User: The target is a RidA family protein from Bacillaceae.

Target sequence: MKKEILTQNAPQPTGPYSQGLEADGFIFVSGQDGVHPNGELAGDSITEQTIACLKNIEQILKKAGAGLNDIVHMTCHLADLSKDNVYAFNQVYAAYFENVDSKPARITVGSVLMETSVEITAIAYRKKE

Starting nanobody, numbered sequentially along its chain: QVQLQESGGGLVQAGGSLRLSCAASGTIDDIFDMGWYRQAPGKEREFVATILKSGATVYADSVKGRFTISRDNAKNTVYLQMNSLKPEDTAVYYCAVDLDDTPEGLYWGQGTQVTVSS

A model of the two together, with the target as the first chain:
């Protein structure tokens, strides 16, 4: 049975999709980009946008009773896959996952994004009793 | 409501040091991130450093190794220790905080001027 996840502490969906969905212990977080919950761009740098993006994911997971330790896969889209941008992205990513024992599986790719520098989808897993 | 008050700015010779402070007050039960930004004349505001709720720190490349961010949770205060200052560090420095469990974006201080003379 699918259960919708929706929190005001992350950007509201602007189209025909759920902010997140839970099914059979899996949690699917829709693509989060580098905006604050009010929809404002978090800043011009990929560093600022990655911080906001990861916070949005964490807030959505928190609504489902999950956290960063429950993430099993991250699909990371960067608007500009240059060495400098990948380095800046990874600096933030490493800080965010510093205390996570098993880091998520991950892919990082360049993508044409409309107005942001980063967009990430996440899959988390929590075994139910 | 969150109120932010920066202090510690001023004029300093190149190679010198300054320590900025930012005290948060008001409705501040759950500060998630605290950070510093700067804006030089004629330029866009840029990221300097942030310290996450976990204690992990992120720095802009231009300041890494010279600046150190820290926080005192008992005082709801974030600090920026700035060493080996260069003329290009001259800017208005802004404190910013992000709160946990809120639909708002960042809250901003009013800024403090840092001027580094050669």
């Amino acid at each position: 049975m699918k259960k919708e996840i929706l929190t005001q502490n992350a950007p509201q969906p602007t189209g025909p999709y759920s902010q997140g969905l839970e099914a059979d212990g899996f949690i699917f977080v829709s693509g989060q980009d580098g905006v604050h919950p009010n929809g404002e761009l978090a800043g011009d740098s990929i560093t600022e946008q990655t911080i906001a993006c990861l916070k949005n994911i964490e807030q959505i997971l928190k609504k489902a009773g999950a956290g960063l330790n429950d993430i099993v896969h991250m699909t990371c889209h960067l608007a500009d896959l240059s060495k400098d941008n990948v380095y800046a992205f990874n600096q933030v990513y490493a800080a965010y996952f510093e205390n996570v024992d098993s880091k998520p599986a991950r892919i990082t790719v360049g993508s044409v994004l409309m107005e942001t520098s980063v967009e990430i989808t996440a899959i988390a897993y929590r075994k139910k009793e | 409501q969150v109120q932010l008050q920066e202090s510690g700015g001023g004029l300093v010779q190149a190679g010198g040091s300054l320590r900025l402070s930012c005290a948060a007050s008001g409705t501040i039960d759950d500060i998630f991130d605290m950070g510093w930004y700067r804006q030089a004349p004629g330029k866009e505001r840029e990221f300097v450093a942030t310290i996450l709720k976990s204690g992990a720190t992120v720095y802009a490349d231009s300041v890494k190794g010279r600046f150190t961010i820290s926080r005192d949770n008992a005082k709801n205060t974030v600090y920026l220790q700035m060493n080996s200052l260069k003329p290009e560090d001259t800017a208005v420095y802004y404190c910013a905080v992000d709160l946990d469990d809120t639909p708002e974006g960042l809250y901003w201080g009013q800024g403090t001027q840092v001027t580094v003379s050669s």

Expert: The structures and binding effects are all predictions rather than measurements, so they may be mistaken.

User: Suppose someone changes the binder's L to V at position 106, where the CDR3 leucine rests against target H36. Is that an upgrade for predicted binding?

Expert: Yes, a predicted upgrade, and this becomes the working design. Valine still meets H36. Elsewhere, binder F32 reaches target I51 and binder D101 hydrogen-bonds to target Q59, though some other contacts lapse. The shorter side chain may let the loops settle better.

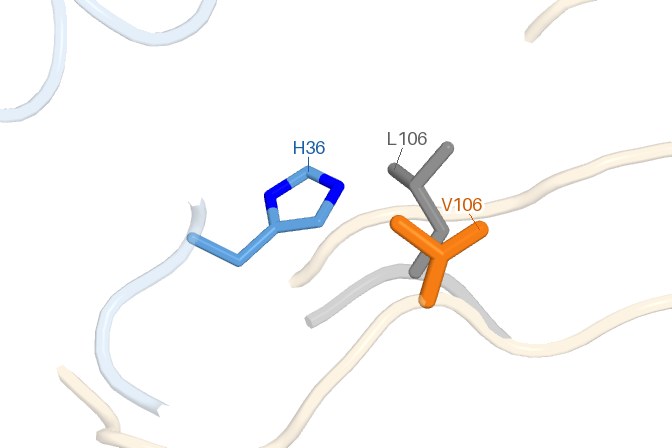
L to V at position 106 beside target H36, with the old side chain gray, the new one orange and target residues blue. Throughout, dashed lines are the polar contacts of just the one model drawn; the text counts only contacts that most of the models share.

User: How does computed affinity change with F to L at position 32, A to V at 56, T to K at 102 and V to I at 106? On the target, the phenylalanine touches I51, K55 and Y96, the alanine A95, the threonine's backbone N9, and the valine H36.

Expert: It is predicted to fall sharply. No reliable bound arrangement emerges, so contacts cannot explain the loss, and no single mutation can be blamed.

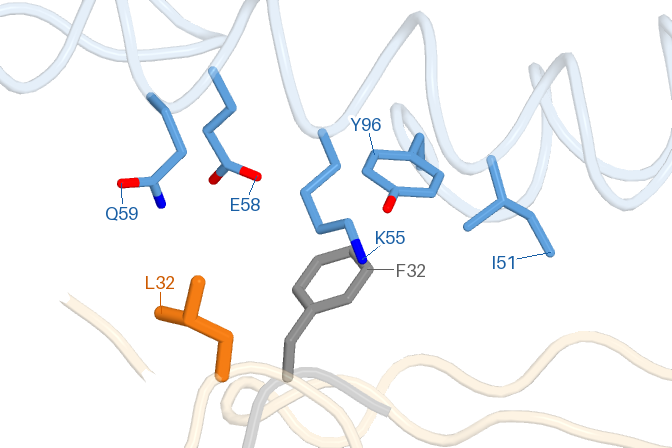
F to L at position 32, with target I51, K55 and Y96.

User: Relative to the working design, would L to F at position 52 be expected to raise or lower binding? This CDR2 leucine lies against target Y96.

Expert: Lower it, according to the prediction. Binder F52 covers target I51, A95 and Y96, but binder F32 loses its hold on I51, K55 and Y96. The two rings may be competing for one patch here.

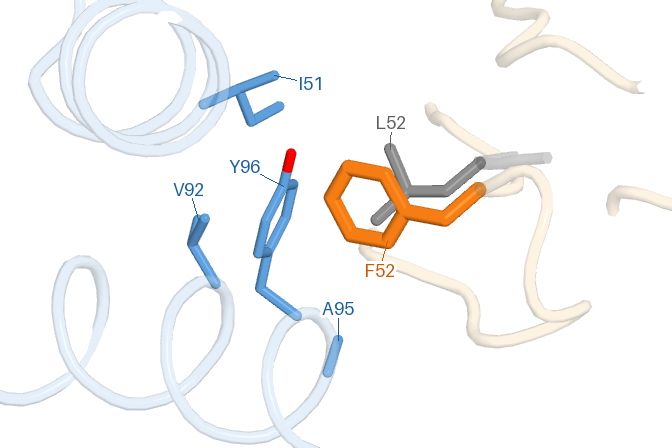
L to F at position 52, with target I51, A95 and Y96.

User: Binder D98, in CDR3, forms a salt bridge with target K55. If D to G at position 98 is the only difference, does modelled binding stay the same?

Expert: No, predicted binding drops steeply, and the binder has no convincing placement. Glycine cannot pair with the lysine's charge, which probably removes an anchor, and it may also loosen the loop.

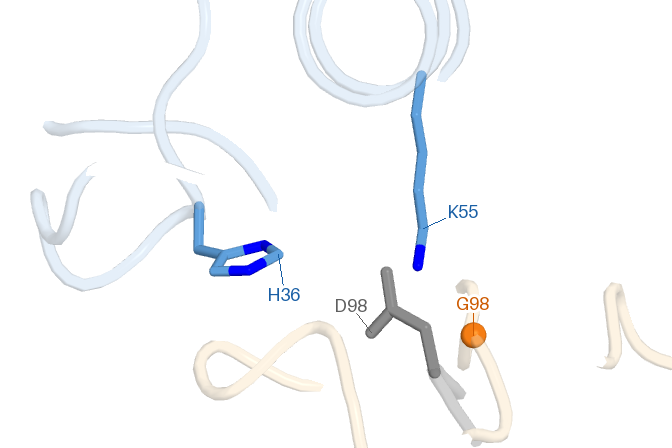
D to G at position 98, with target H36 and K55.

User: Tell me whether P to Y at position 103 affects predicted binding. This CDR3 proline only grazes target Q8, N9 and P37.

Expert: It seems to: modelled binding weakens greatly. Tyrosine leans on Q8, but the contact of binder F32 with target I51 disappears, as does the bond from binder D101 to target Q59. Proline restricts the backbone and may help shape this loop.

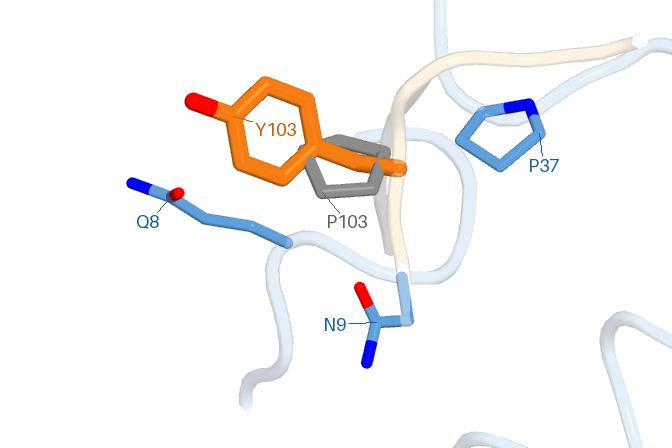
P to Y at position 103, with target Q8, N9 and P37.

User: Is F to W at position 32 expected to weaken or strengthen binding? The CDR1 phenylalanine sits against target I51, K55 and Y96.

Expert: It weakens predicted binding. Tryptophan touches target K55, E58 and Q59 and hydrogen-bonds to Y96, but leaves I51, while binder D101 loses its bond to Q59. The larger ring may fit the hydrophobic patch less well.

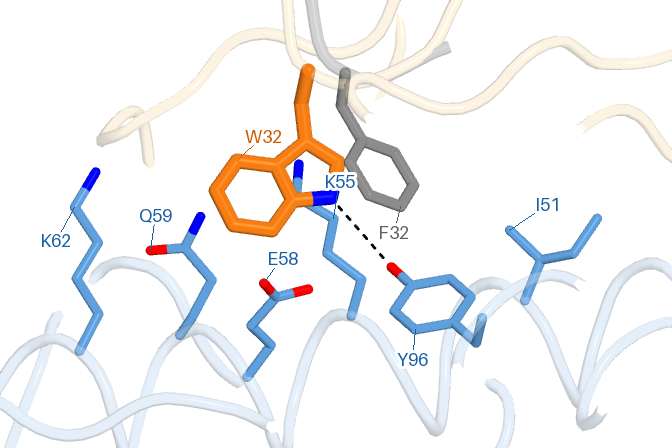
F to W at position 32, with target I51, K55, E58, Q59 and Y96.

User: Suppose the mutation is P to L at position 103, replacing the proline that skims target Q8, N9 and P37. Is that an upgrade?

Expert: No, a large predicted downgrade. Like tyrosine, leucine gains Q8 while the same links to target I51 and Q59 break. That again suggests a change in loop shape that outweighs the added contact.

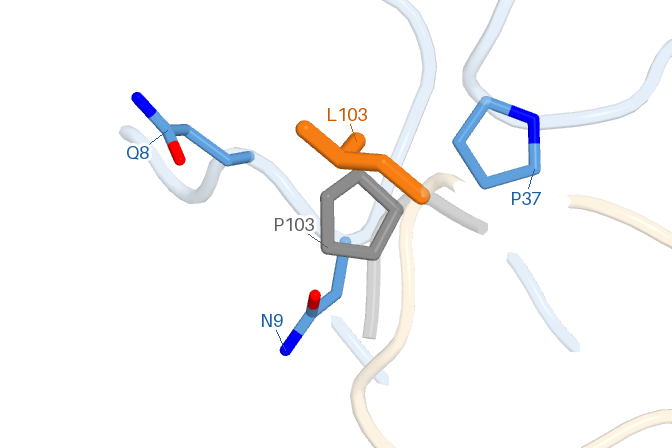
P to L at position 103, with target Q8, N9 and P37.

User: How does V to P at position 106 change predicted affinity? The valine contacts target H36.

Expert: It raises computed affinity, so the working design now carries P106. Proline keeps the H36 contact, and binder D101 adds a backbone hydrogen bond to target Q59. A compact, rigid residue here may steady CDR3.

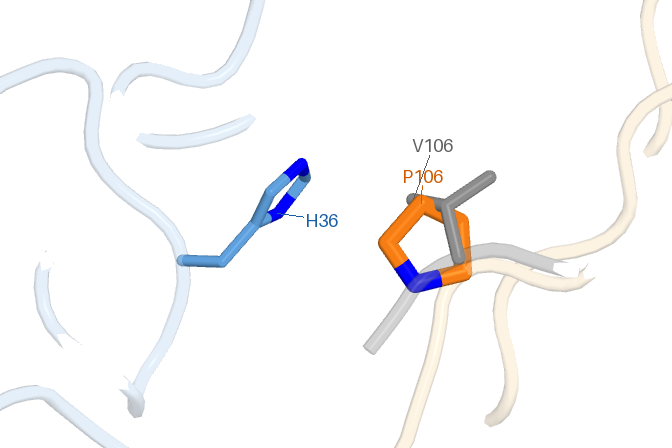
V to P at position 106, with target H36.

User: Against this working design, would D to Y at position 98 raise or lower predicted binding? The aspartate pairs with target K55.

Expert: It is predicted to lower it. Tyrosine gives up the salt bridge and meets target H36. Binder D33 pairs with K55 instead, but binder F32 loses target I51, K55 and Y96. As with glycine, losing the charge at 98 seems costly.

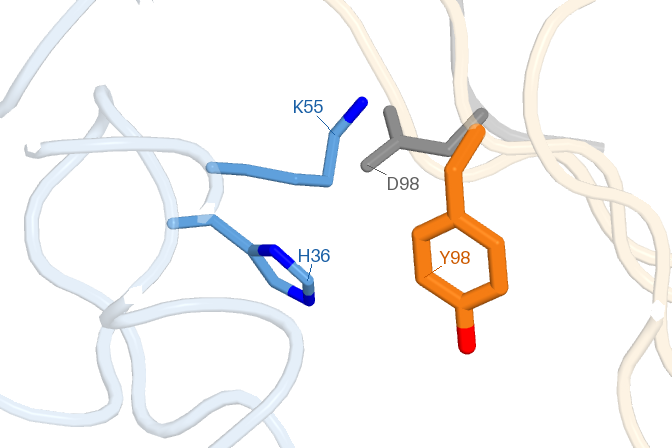
D to Y at position 98, with target H36 and K55.

User: Does computed binding stay the same with F to E at position 32, T to S at 50, V to L at 58 and D to R at 101? On the target, the phenylalanine covers I51, K55 and Y96, the threonine brushes I51, the valine meets V92, and the aspartate bonds with Q59 and K62.

Expert: No, predicted binding decreases greatly, with no dependable complex to inspect. Placing a charge on a hydrophobic patch and an arginine near positive K62 could both hurt, but their effects cannot be separated.

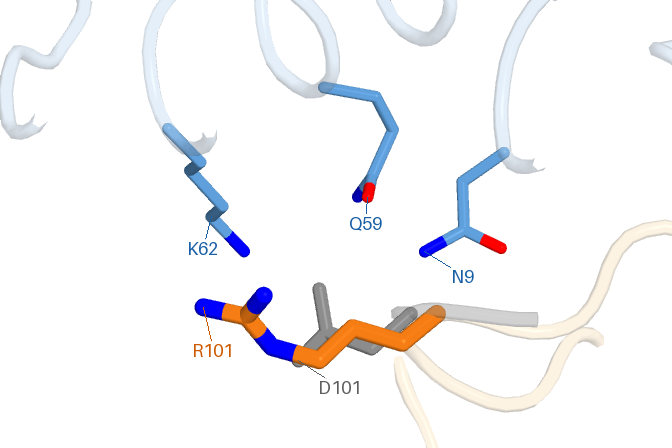
D to R at position 101, with target N9, Q59 and K62.

User: Tell me whether modelled binding responds to L to I at position 52, T to S at 57, D to L at 98 and P to N at 103. The leucine now touches target A95 and Y96, and the aspartate pairs with target K55. The threonine just reaches A95, and the proline skims target Q8, N9 and P37.

Expert: It appears to: computed binding is much weaker, and the binder's placement is uncertain. Losing the salt bridge is a plausible cause, given the other mutations at 98, though any of the four may contribute.

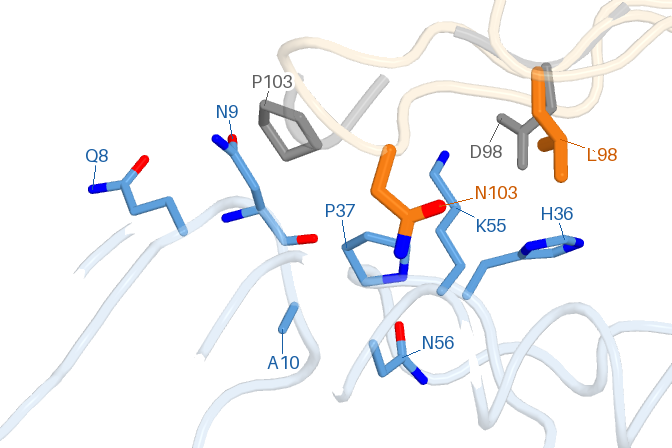
P to N at position 103 and D to L at 98, overlaid on the working design's pose, with target Q8, N9, P37 and K55.

User: Is T to N at position 102 expected to weaken or strengthen binding? This CDR3 threonine hydrogen-bonds through its backbone to target N9.

Expert: Predicted binding weakens. The backbone bond survives, and the loop gains contacts with target Q8, N9 and N38, but binder D100 and D101 lose their hydrogen bonds to target Q59. That looks like an unfavorable trade.

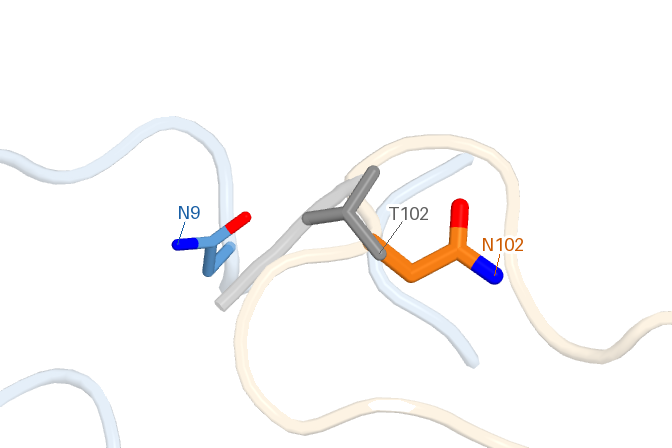
T to N at position 102, with target N9.

User: Suppose a design combines T to S at position 50, V to L at 58, L to F at 99 and P to R at 106. In that order, the old residues meet target I51 faintly, V92, K55 through a backbone bond, and H36. Is it an upgrade?

Expert: No, a large modelled downgrade. Those contacts persist, and binder L58 adds target I51 and A95. However, binder D98 loses its salt bridge to K55, and binder D101 its backbone bond to target Q59. Together the mutations may displace CDR3.

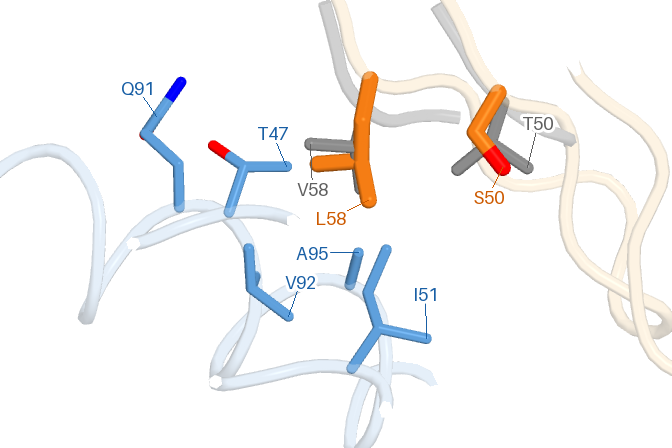
V to L at position 58 and T to S at 50, with target I51, V92 and A95.

User: How does L to D at position 52 change computed affinity? The leucine rests on target A95 and Y96.

Expert: Predicted affinity falls a long way, and no trustworthy bound structure results. Burying a charge against this largely nonpolar surface is probably expensive.

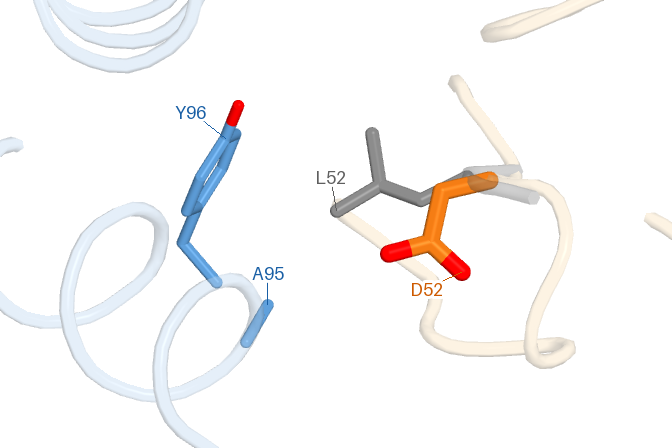
L to D at position 52, overlaid on the working design's pose, with target A95 and Y96.

User: Would L to F at position 52, S to W at 54, D to E at 101 and P to I at 103 be expected to raise or lower binding? On the target, the leucine touches A95 and Y96, the serine grazes N99, the aspartate bonds with Q59 and K62, and the proline skims Q8, N9 and P37.

Expert: Raise it, by prediction, and all four enter the working design. Binder F52 spans target I51, A95 and Y96, this time without displacing binder F32. The tryptophan lies against Y96 and hydrogen-bonds to the A95 backbone. The glutamate keeps the K62 salt bridge and trades Q59 for N9. The isoleucine meets target P37 and N38, bonding backbone to backbone with N38. Elsewhere, binder T102 and P106 let go of target N9 and H36.

F52 alone is unfavorable, as are the other single replacements of P103, so context may matter. No one mutation can take the credit.

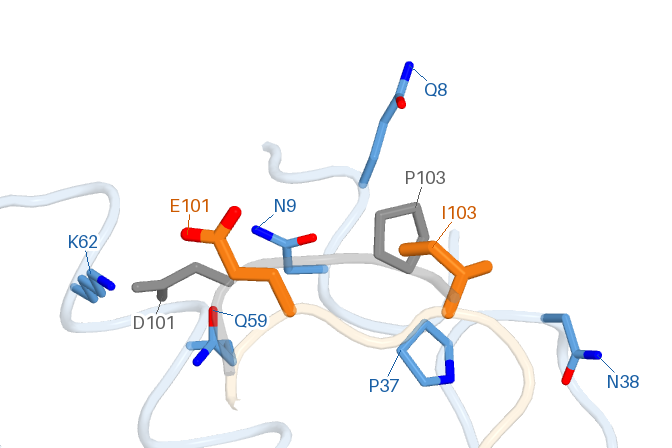
D to E at position 101 and P to I at 103, with target N9, P37, N38, Q59 and K62.

User: Which design is best overall?

Expert: The one carrying F52, W54, E101, I103 and P106. It is predicted to bind far better than the start, with a confidently modelled interface.

Its sequence: QVQLQESGGGLVQAGGSLRLSCAASGTIDDIFDMGWYRQAPGKEREFVATIFKWGATVYADSVKGRFTISRDNAKNTVYLQMNSLKPEDTAVYYCAVDLDETIEGPYWGQGTQVTVSS

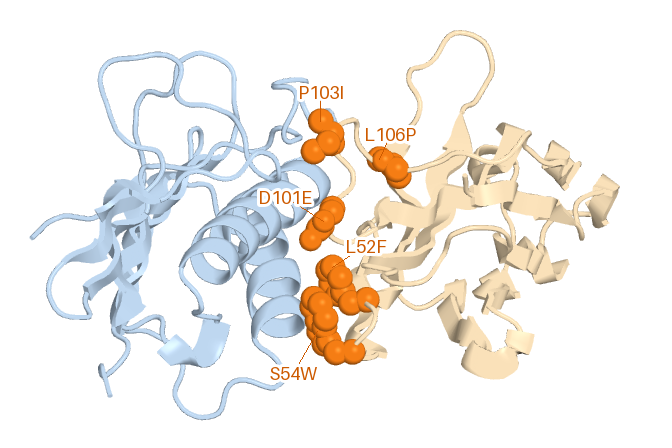
The whole final complex, with the target pale blue, the binder pale orange and side chains that differ from the start as orange spheres.

User: What does this target want from a binder?

Expert: The predictions favor hydrophobic cover over the target's helical I51, V92, A95 and Y96. The binder supplies it with F32, A56 and V58, plus F52 and W54 as part of a combination. Its framework aromatics Y37 and F47 rest on target E48.

In CDR3, they favor acidic side chains at 98 and 101 facing target K55 and K62, backbone hydrogen bonds to target K55, Q59 and N38, and a compact residue at 106, with proline the best tried.

They disfavor removing binder D98, putting aspartate at 52, enlarging F32 to tryptophan, or introducing N102, Y103 or L103 alone. Added contacts tend not to help when they cost the binder D98's salt bridge or F32's hold on the hydrophobic patch.